# A helical minibinder on a Gallaecimonas beta-barrel domain

Our starting design was a 64-residue minibinder, modelled with its first two helices lying across the beta strands of its target, an outer membrane protein beta-barrel domain-containing protein from Gallaecimonas.

Starting design: QSFEEAAVEVLRAFADAFLEELEGGGDDEDDEEDHKIALAILYIIMSFVSPEAAEEFLREVERR

Target: MNCKTPVAMALFCLAASQASATTFLTEAGASISRERIDPGSPGLEPYNESTEITPHLMAGAYRTAGQGLLGVALDLDRSNGSTLLGLRALDYRYPLWNNLEVHGFLGGARLDDTRPAYGYYYGFGASYRLPSKSWSIGLDFRGADKMARDKEPGEPTGRQDIYFDVYSLTLSIQKRF

In silico complex, binder last:
């Protein structure tokens, strides 16, 4: 028995109810990212981890809304050895020019550090549609902000929470269905 | 580690699917330039993720 079964059924029902207008998008790429940590402790300033290049994966489902597409997506990334999961709760894609699409999204993110840290997720970018029309190349900026968890025993005292920010620039290839 | 391996497999699948579509379509000379750019970008992405996968992809492109 899985507590995610109702969520999976809801997503399936939503997709089924919109089958004639739904566009699915999958994406794979490479991200340049940097994690910023705020210990929340007196005398300890926020600091940055080293810049990393890691793989990026995404899948999303969209429907026509005005002249563009509105949908949701799930992103999977790595940051400083931890898994970063991003939910684009609202992602709008707009055809700006010939073969050029721009987009922006908002949502929530989870960083699986020693225990989960939750925060805000946002981004914007552009995609260039290839002649085949189902393939695109993307360039995106994304931020996972203020991902918070409680401090572990032995971590510096101060505020109860420690915060993480992760900023990424992603180059990708995308397939639409 | 497991994630990295899965990402490489997805990239390989994307590459294979894209190359198959290029073989099935040869409609327009203007498309050829865009396809070359896409192949270059795919190679760049693979190079950052797995140099071994990038070399395999390049050999496959040259074989075709």
């Amino acid at each position: 028995m899985n507590c995610k079964t109702p969520v999976a059924m809801a997503l399936f029902c939503l997709a089924a109810s919109q089958a004639s207008a739904t566009t699915f998008l999958t994406e794979a790429g490479a991200s340049i990212s940097r994690e910023r940590i705020d210990p929340g402790s007196p005398g300890l300033e926020p600091y940055n981890e080293s810049t990393e290049i890691t793989p990026h994966l995404m899948a999303g489902a969209y429907r026509t809304a005005g002249q563009g597409l509105l949908g949701v997506a799930l992103d999977l990334d790595r940051s400083n050895g931890s898994t970063l999961l991003g939910l684009r709760a609202l992602d709008y894609r707009y055809p700006l020019w010939n073969n050029l699409e721009v987009h922006g999204f908002l949502g929530g993110a989870r960083l699986d550090d020693t225990r989960p840290a939750y925060g805000y997720y946002y981004g914007f970018g552009a995609s260039y549609r290839l002649p085949s029309k189902s393939w695109s190349i993307g360039l995106d900026f994304r931020g996972a902000d203020k991902m918070a968890r409680d401090k572990e025993p032995g971590e510096p005292t101060g505020r109860q929470d420690i915060y993480f920010d992760v900023y990424s620039l992603t180059l990708s290839i995308q397939k639409r269905f | 580690q497991s994630f990295e391996e899965a990402a490489v497999e997805v990239l390989r699948a994307f590459a294979d699917a894209f190359l198959e579509e290029l073989e099935g379509g040869g409609d327009d000379e203007d498309d050829e330039e865009d396809h070359k750019i896409a192949l270059a970008i795919l190679y760049i992405i693979m190079s950052f993720v797995s140099p071994e996968a990038a070399e395999e992809f390049l050999r496959e492109v040259e074989r075709r």

Along the binder's first helix, Phe3 and Glu4 sat near target Arg78, while Phe14, Ala17, Phe18 and Glu21 gathered around target Trp135. The second helix reached from target Tyr128 and Pro131, past Leu171, to Ile53 and Pro55.

Nobody measured binding here; the structures and outcomes all came from computational prediction. In each round, a script edited the best design so far, which I'll call the parent sequence.

## Round 1: F3L

We began with F3L, at a binder phenylalanine that lay against target Pro55, Leu57, Leu76, Asp77 and Arg78. When it was introduced into the parent sequence, predicted binding declined sharply. The variant could not be placed reliably on the target. Leucine may have been too small to cover the patch spanned by the ring.

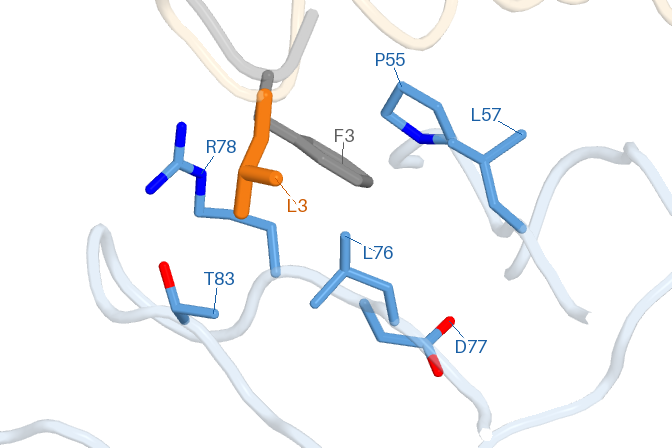
F3L is laid onto the earlier design's pose near target Pro55, Leu57 and Arg78, with the old side chain gray, the new one orange and target residues blue. Dashes in these pictures mark polar contacts in a single prediction; a bond that most other predictions lack is treated as absent in the text.

## Round 2: F18V

Next, F18V replaced the ring that rested on target Leu130 and Trp135. For this binder, the edit was predicted to hinder binding severely. No dependable complex emerged, perhaps because a short valine could not bridge those hydrophobic side chains.

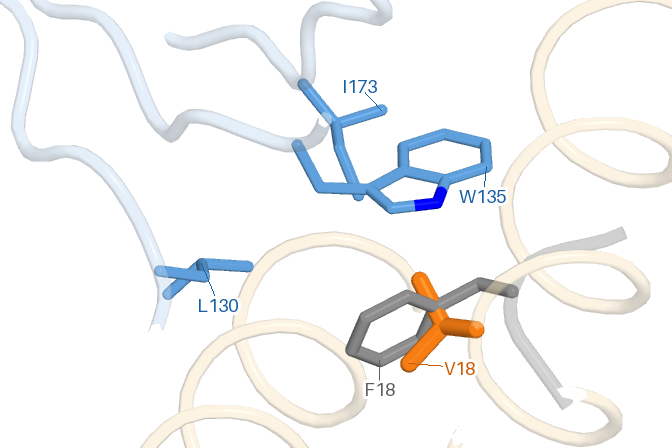
F18V is laid onto the earlier design's pose beside target Leu130, Trp135 and Ile173.

## Round 3: I41F

In the second helix, I41F changed a residue touching target Ile137 and Leu171. Upon this edit, the modelled complex formed far less readily. Its arrangement became uncertain. Both side chains are hydrophobic, so the likely problem was the ring's bulk or shape.

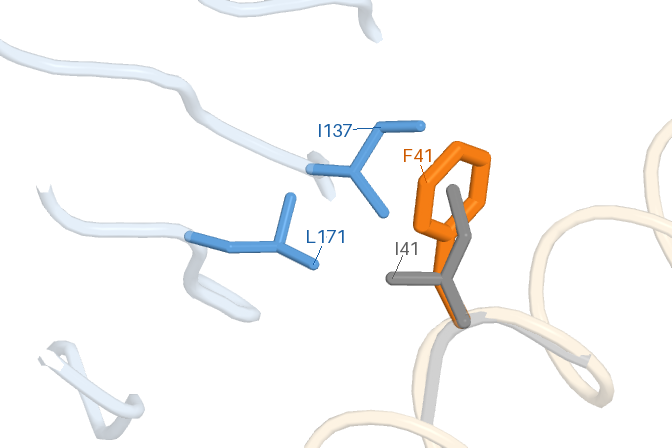
I41F appears with target Ile137 and Leu171.

## Round 4: E4G

Binder Glu4 formed a salt bridge with target Arg78, and E4G exchanged it for glycine. For this variant, the expected strength of binding shrank greatly. There was no trustworthy placement to inspect. Glycine cannot supply that charge pair and tends to loosen helices, and either effect could have mattered.

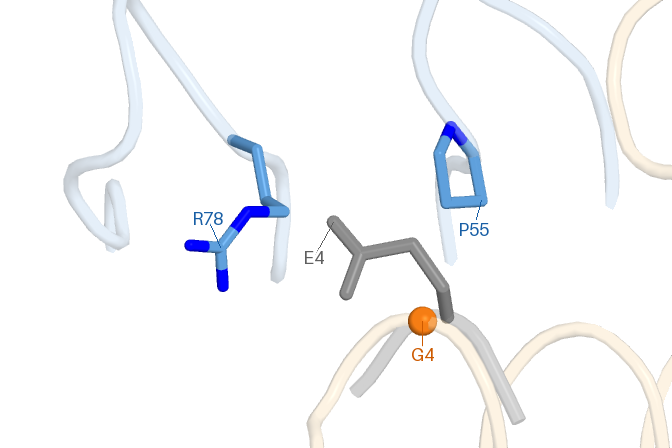
E4G is shown near target Pro55 and Arg78.

## Round 5: F14Q

F14Q put glutamine in place of a first-helix ring that contacted target Thr26, Glu27, Ala28, Trp135 and Ile173. The variant roughly kept its predicted affinity. Gln14 still touched Trp135 and hydrogen-bonded to Thr26, while binder Val49 picked up target Ala30. Those gains may have offset the lost packing. With no clear advantage, the edit was left behind.

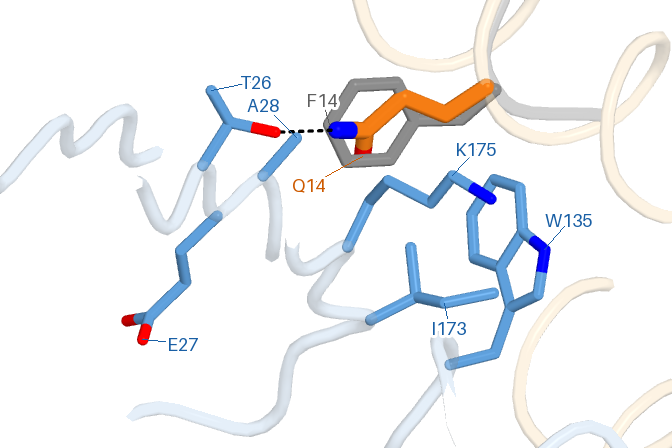
F14Q is drawn among target Thr26, Ala28, Trp135 and Ile173.

## Round 6: V10L

V10L lengthened a first-helix side chain that leaned on target Leu57. This form of the binder was predicted to grip the target far less tightly. It found no well-defined position, which suggested there was little room for a longer side chain here.

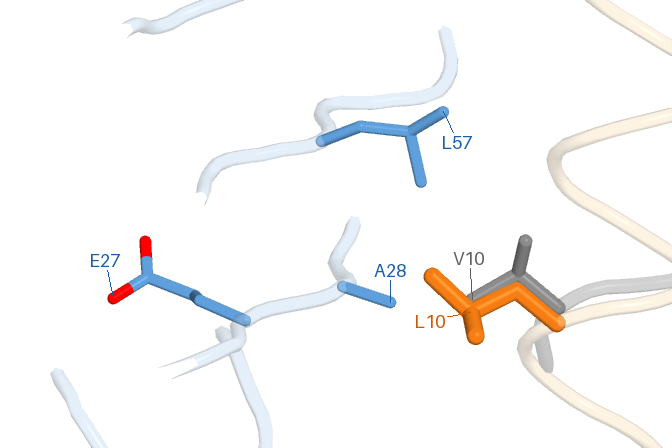
V10L appears beside target Glu27, Ala28 and Leu57.

## Round 7: F14I

F14I took us back to the binder ring lying between target Thr26, Ala28 and Trp135. When isoleucine entered the parent sequence, computed binding declined steeply. The model gave no reliable contacts. Since glutamine had been tolerated, losing the ring could hardly be the whole reason; isoleucine's branch near the backbone may have fitted poorly.

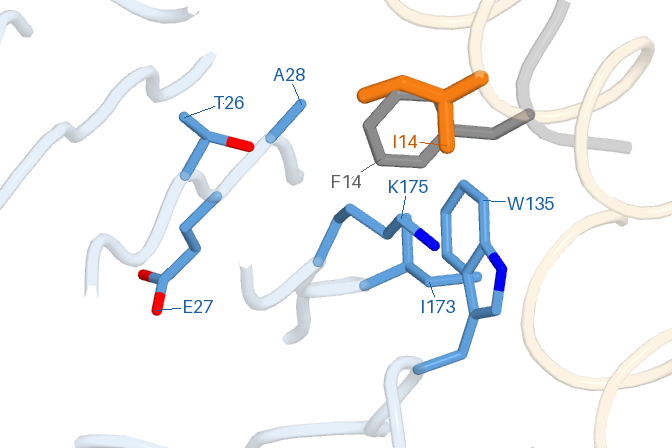
F14I is shown with target Thr26, Ala28, Trp135 and Ile173.

## Round 8: L11F

Binder Leu11, which sat over target Ala28, became phenylalanine in L11F. For this binder, the edit strongly hindered predicted binding. No convincing bound arrangement remained. Over a residue as small as alanine, a helix can approach closely, and a rigid ring may have prevented that.

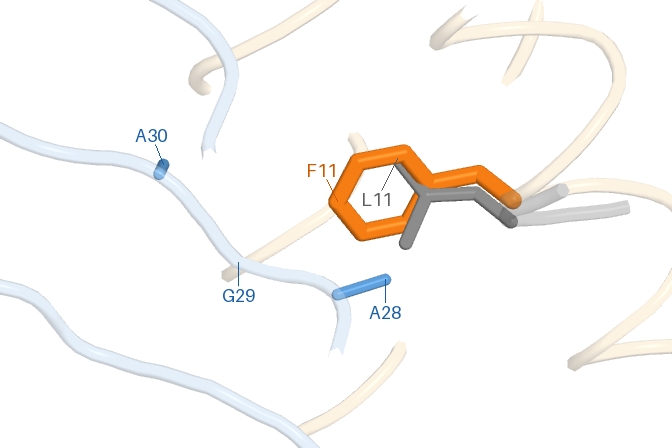
L11F is drawn with target Ala28, Gly29 and Ala30.

## Round 9: V10T

With the starting design still the parent sequence, V10T changed the valine touching target Leu57. Upon this edit, the complex was predicted to form more readily, and V10T was carried forward. Thr10 still touched Leu57. Unlike leucine, threonine keeps valine's size and branching, which probably preserved the fit, although the contacts did not explain the gain.

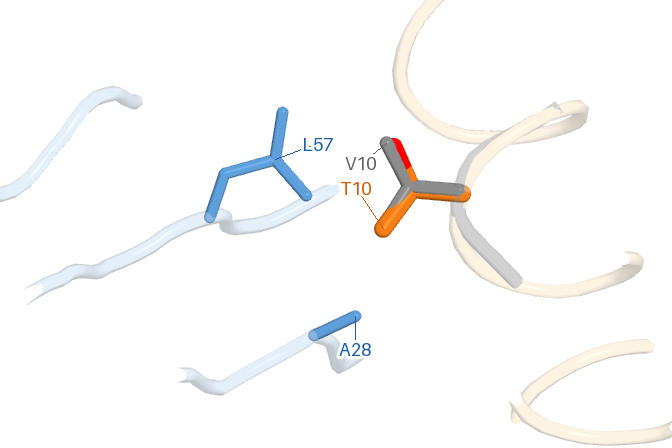
V10T appears with target Ala28 and Leu57.

## Round 10: E4Y, F14T and I45L

E4Y, F14T and I45L arrived together. Binder Glu4 had paired with target Arg78, Phe14 had covered the patch beside target Trp135, and Ile45 had rested on target Gly29, Leu171 and Ser172. For this variant, the computed strength of binding shrank drastically. The binder's position was unresolved. Losing the salt bridge or branching at position 14 might have contributed, but no single edit could be blamed.

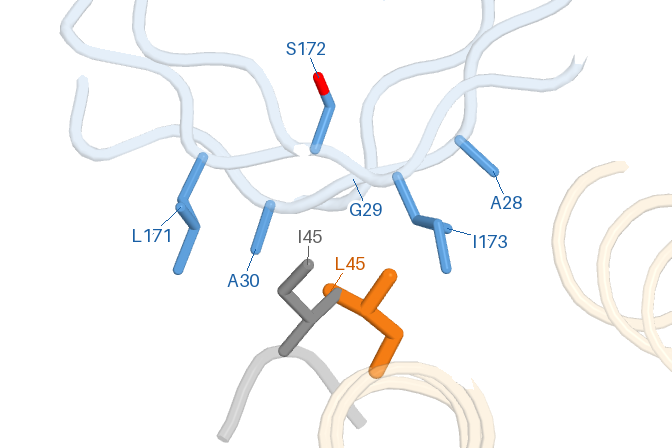
I45L is shown near target Gly29, Ala30, Leu171 and Ser172.

## Round 11: A17E

A17E placed an acid on the first helix, where alanine had touched target Trp135. The variant gained predicted affinity and became the parent sequence. Glu17 kept the Trp135 contact and reached target Lys175, lying against it and forming a salt bridge. That lysine had already paired with binder Glu21 in the starting design, and another negative charge nearby probably suited it.

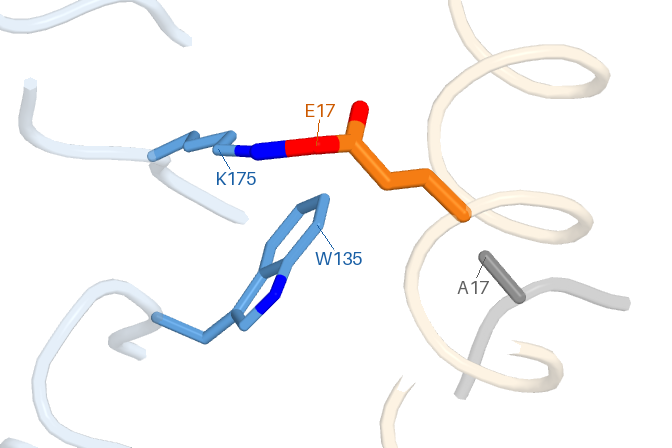
A17E is drawn beside target Trp135 and Lys175.

## Round 12: E17R

E17R then reversed the charge of the residue contacting target Trp135 and Lys175. This form was expected to grip the target much less tightly. Arg17 still touched Trp135 but lost Lys175, and the binder shifted. Its Asp34, Leu42 and Val49 lost their packing against target Tyr128, Ile173 and Ala30, respectively. Replacing an attraction with a repulsion was the likely cause, and Glu17 stayed.

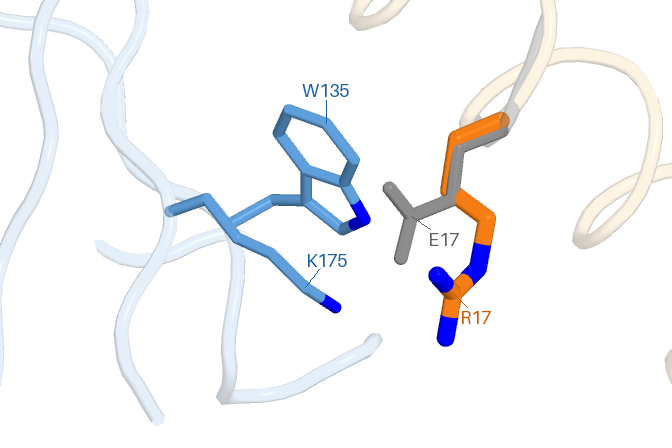
E17R appears with target Trp135 and Lys175.

## Round 13: F14H

F14H brought a smaller, polar ring to where phenylalanine met target Thr26 through Ala28, Trp135 and Ile173. When it was introduced into the parent sequence, predicted binding declined greatly. His14 hydrogen-bonded to Thr26 and kept Trp135 and Ile173, but lost Glu27 and Ala28. Glutamine had given up those contacts harmlessly in an earlier parent sequence, so they did not explain this drop.

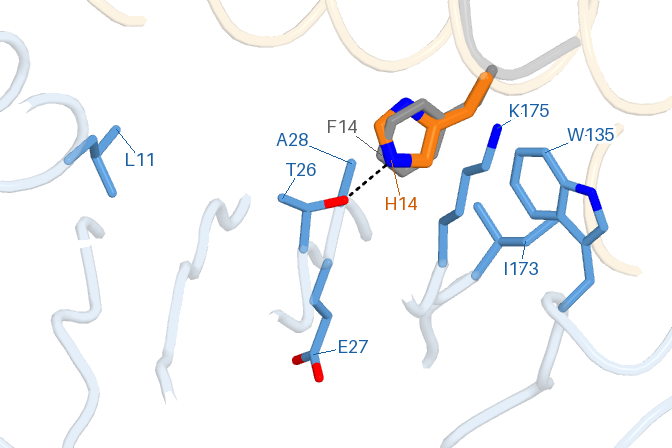
F14H is shown among target Thr26, Glu27, Ala28, Trp135 and Ile173.

## Round 14: F14G

F14G removed the binder side chain from that same patch around target Ala28 and Trp135. For this binder, the edit was computed to hinder binding badly. No credible complex resulted. Glycine probably left a gap and made the helix more flexible.

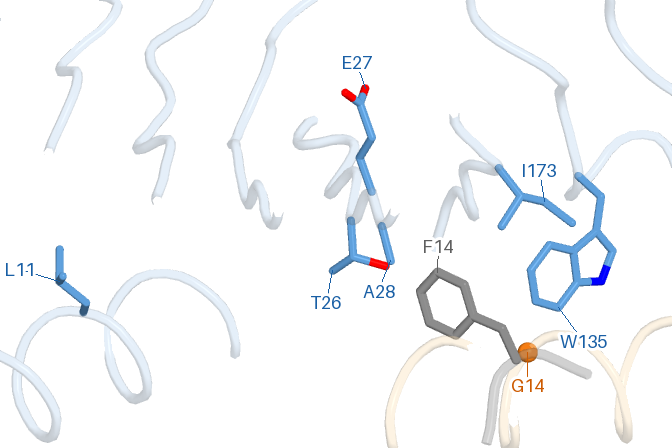
F14G is drawn with target Thr26, Ala28, Trp135 and Ile173.

## Round 15: A7V, F14Y and R63A

This round combined A7V, F14Y and R63A. Binder Ala7 had touched target Pro55 and Leu57, Phe14 had occupied its patch by target Trp135, and Arg63, on the third helix, had made no lasting target contact. Upon these edits, the modelled complex formed far less readily.

Val7 kept alanine's partners, and Ala63 stayed uninvolved. Tyr14 hydrogen-bonded to target Thr26 and to the backbone of Thr26 and Glu27, while touching Ala28, Trp135, Ile173 and Lys175. Binder Thr10 gained target Ala28, and binder Val49 lost target Ala30. These contacts offered no clear explanation, and the edits' effects could not be separated.

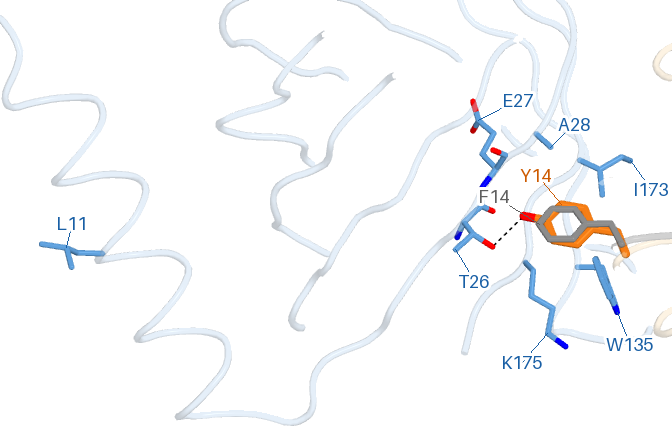
F14Y appears beside target Thr26, Glu27, Trp135 and Lys175.

## Round 16: F14L, L42M and F48W

Here F14L came with L42M and F48W, both on the second helix. Binder Phe14 had stretched from target Thr26 to Trp135, Leu42 had touched target Ile173, and Phe48 had rested on target Ile53. For this variant, the predicted strength of binding grew, and all three edits were kept.

Leu14 retained only Trp135, Met42 kept Ile173, and Trp48 exchanged Ile53 for target Ala30 and Leu171. Binder Glu4, Leu11 and Ile45 also gained contact with target Pro55, Ile173 and Ala30, respectively. Both helices may have settled more snugly, though the credit belonged to the edits as a group.

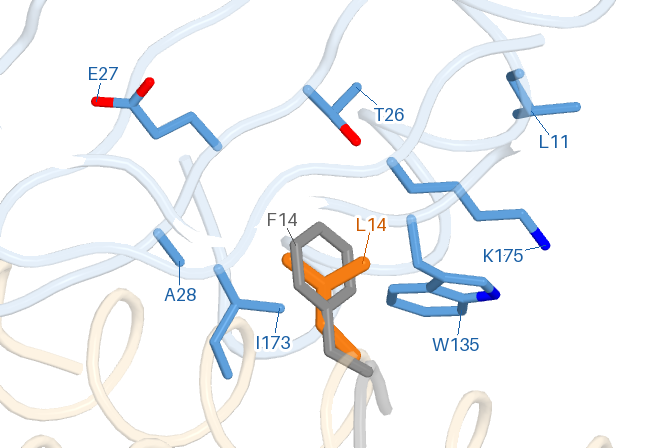
F14L is shown with target Thr26, Ala28, Trp135 and Ile173.

## V10T, F14L, A17E, L42M and F48W together

The best design carried these five edits and was predicted to bind far better than the start, with a confidently modelled interface.

Final design: QSFEEAAVETLRALADEFLEELEGGGDDEDDEEDHKIALAIMYIIMSWVSPEAAEEFLREVERR

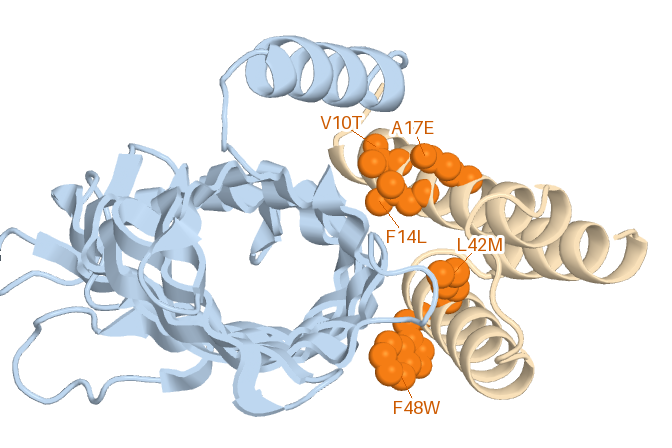
The whole final complex shows the target in pale blue and the binder in pale orange, with side chains that differ from the start as orange spheres.

So what did this target want? The predictions favored a closely fitted, mostly hydrophobic face. On the binder, that meant aromatic rings at position 3, by target Pro55 and Leu57, and position 18, by target Leu130 and Trp135. It meant aliphatic Leu11 and Ile41, where phenylalanine fared poorly, and a compact threonine at position 10, where leucine did too. Leu14, Met42 and Trp48 were favored as a set, alongside the retained Ile45.

The predictions also favored acids facing the target's positive charges: binder Glu4 for Arg78, and Glu17, beside the unedited Glu21, for Lys175. They argued against arginine at position 17 and glycine at positions 4 and 14. Position 14 did not need a ring, yet isoleucine and histidine were disfavored there, and extra hydrogen bonds at that site were no assurance of better predicted binding.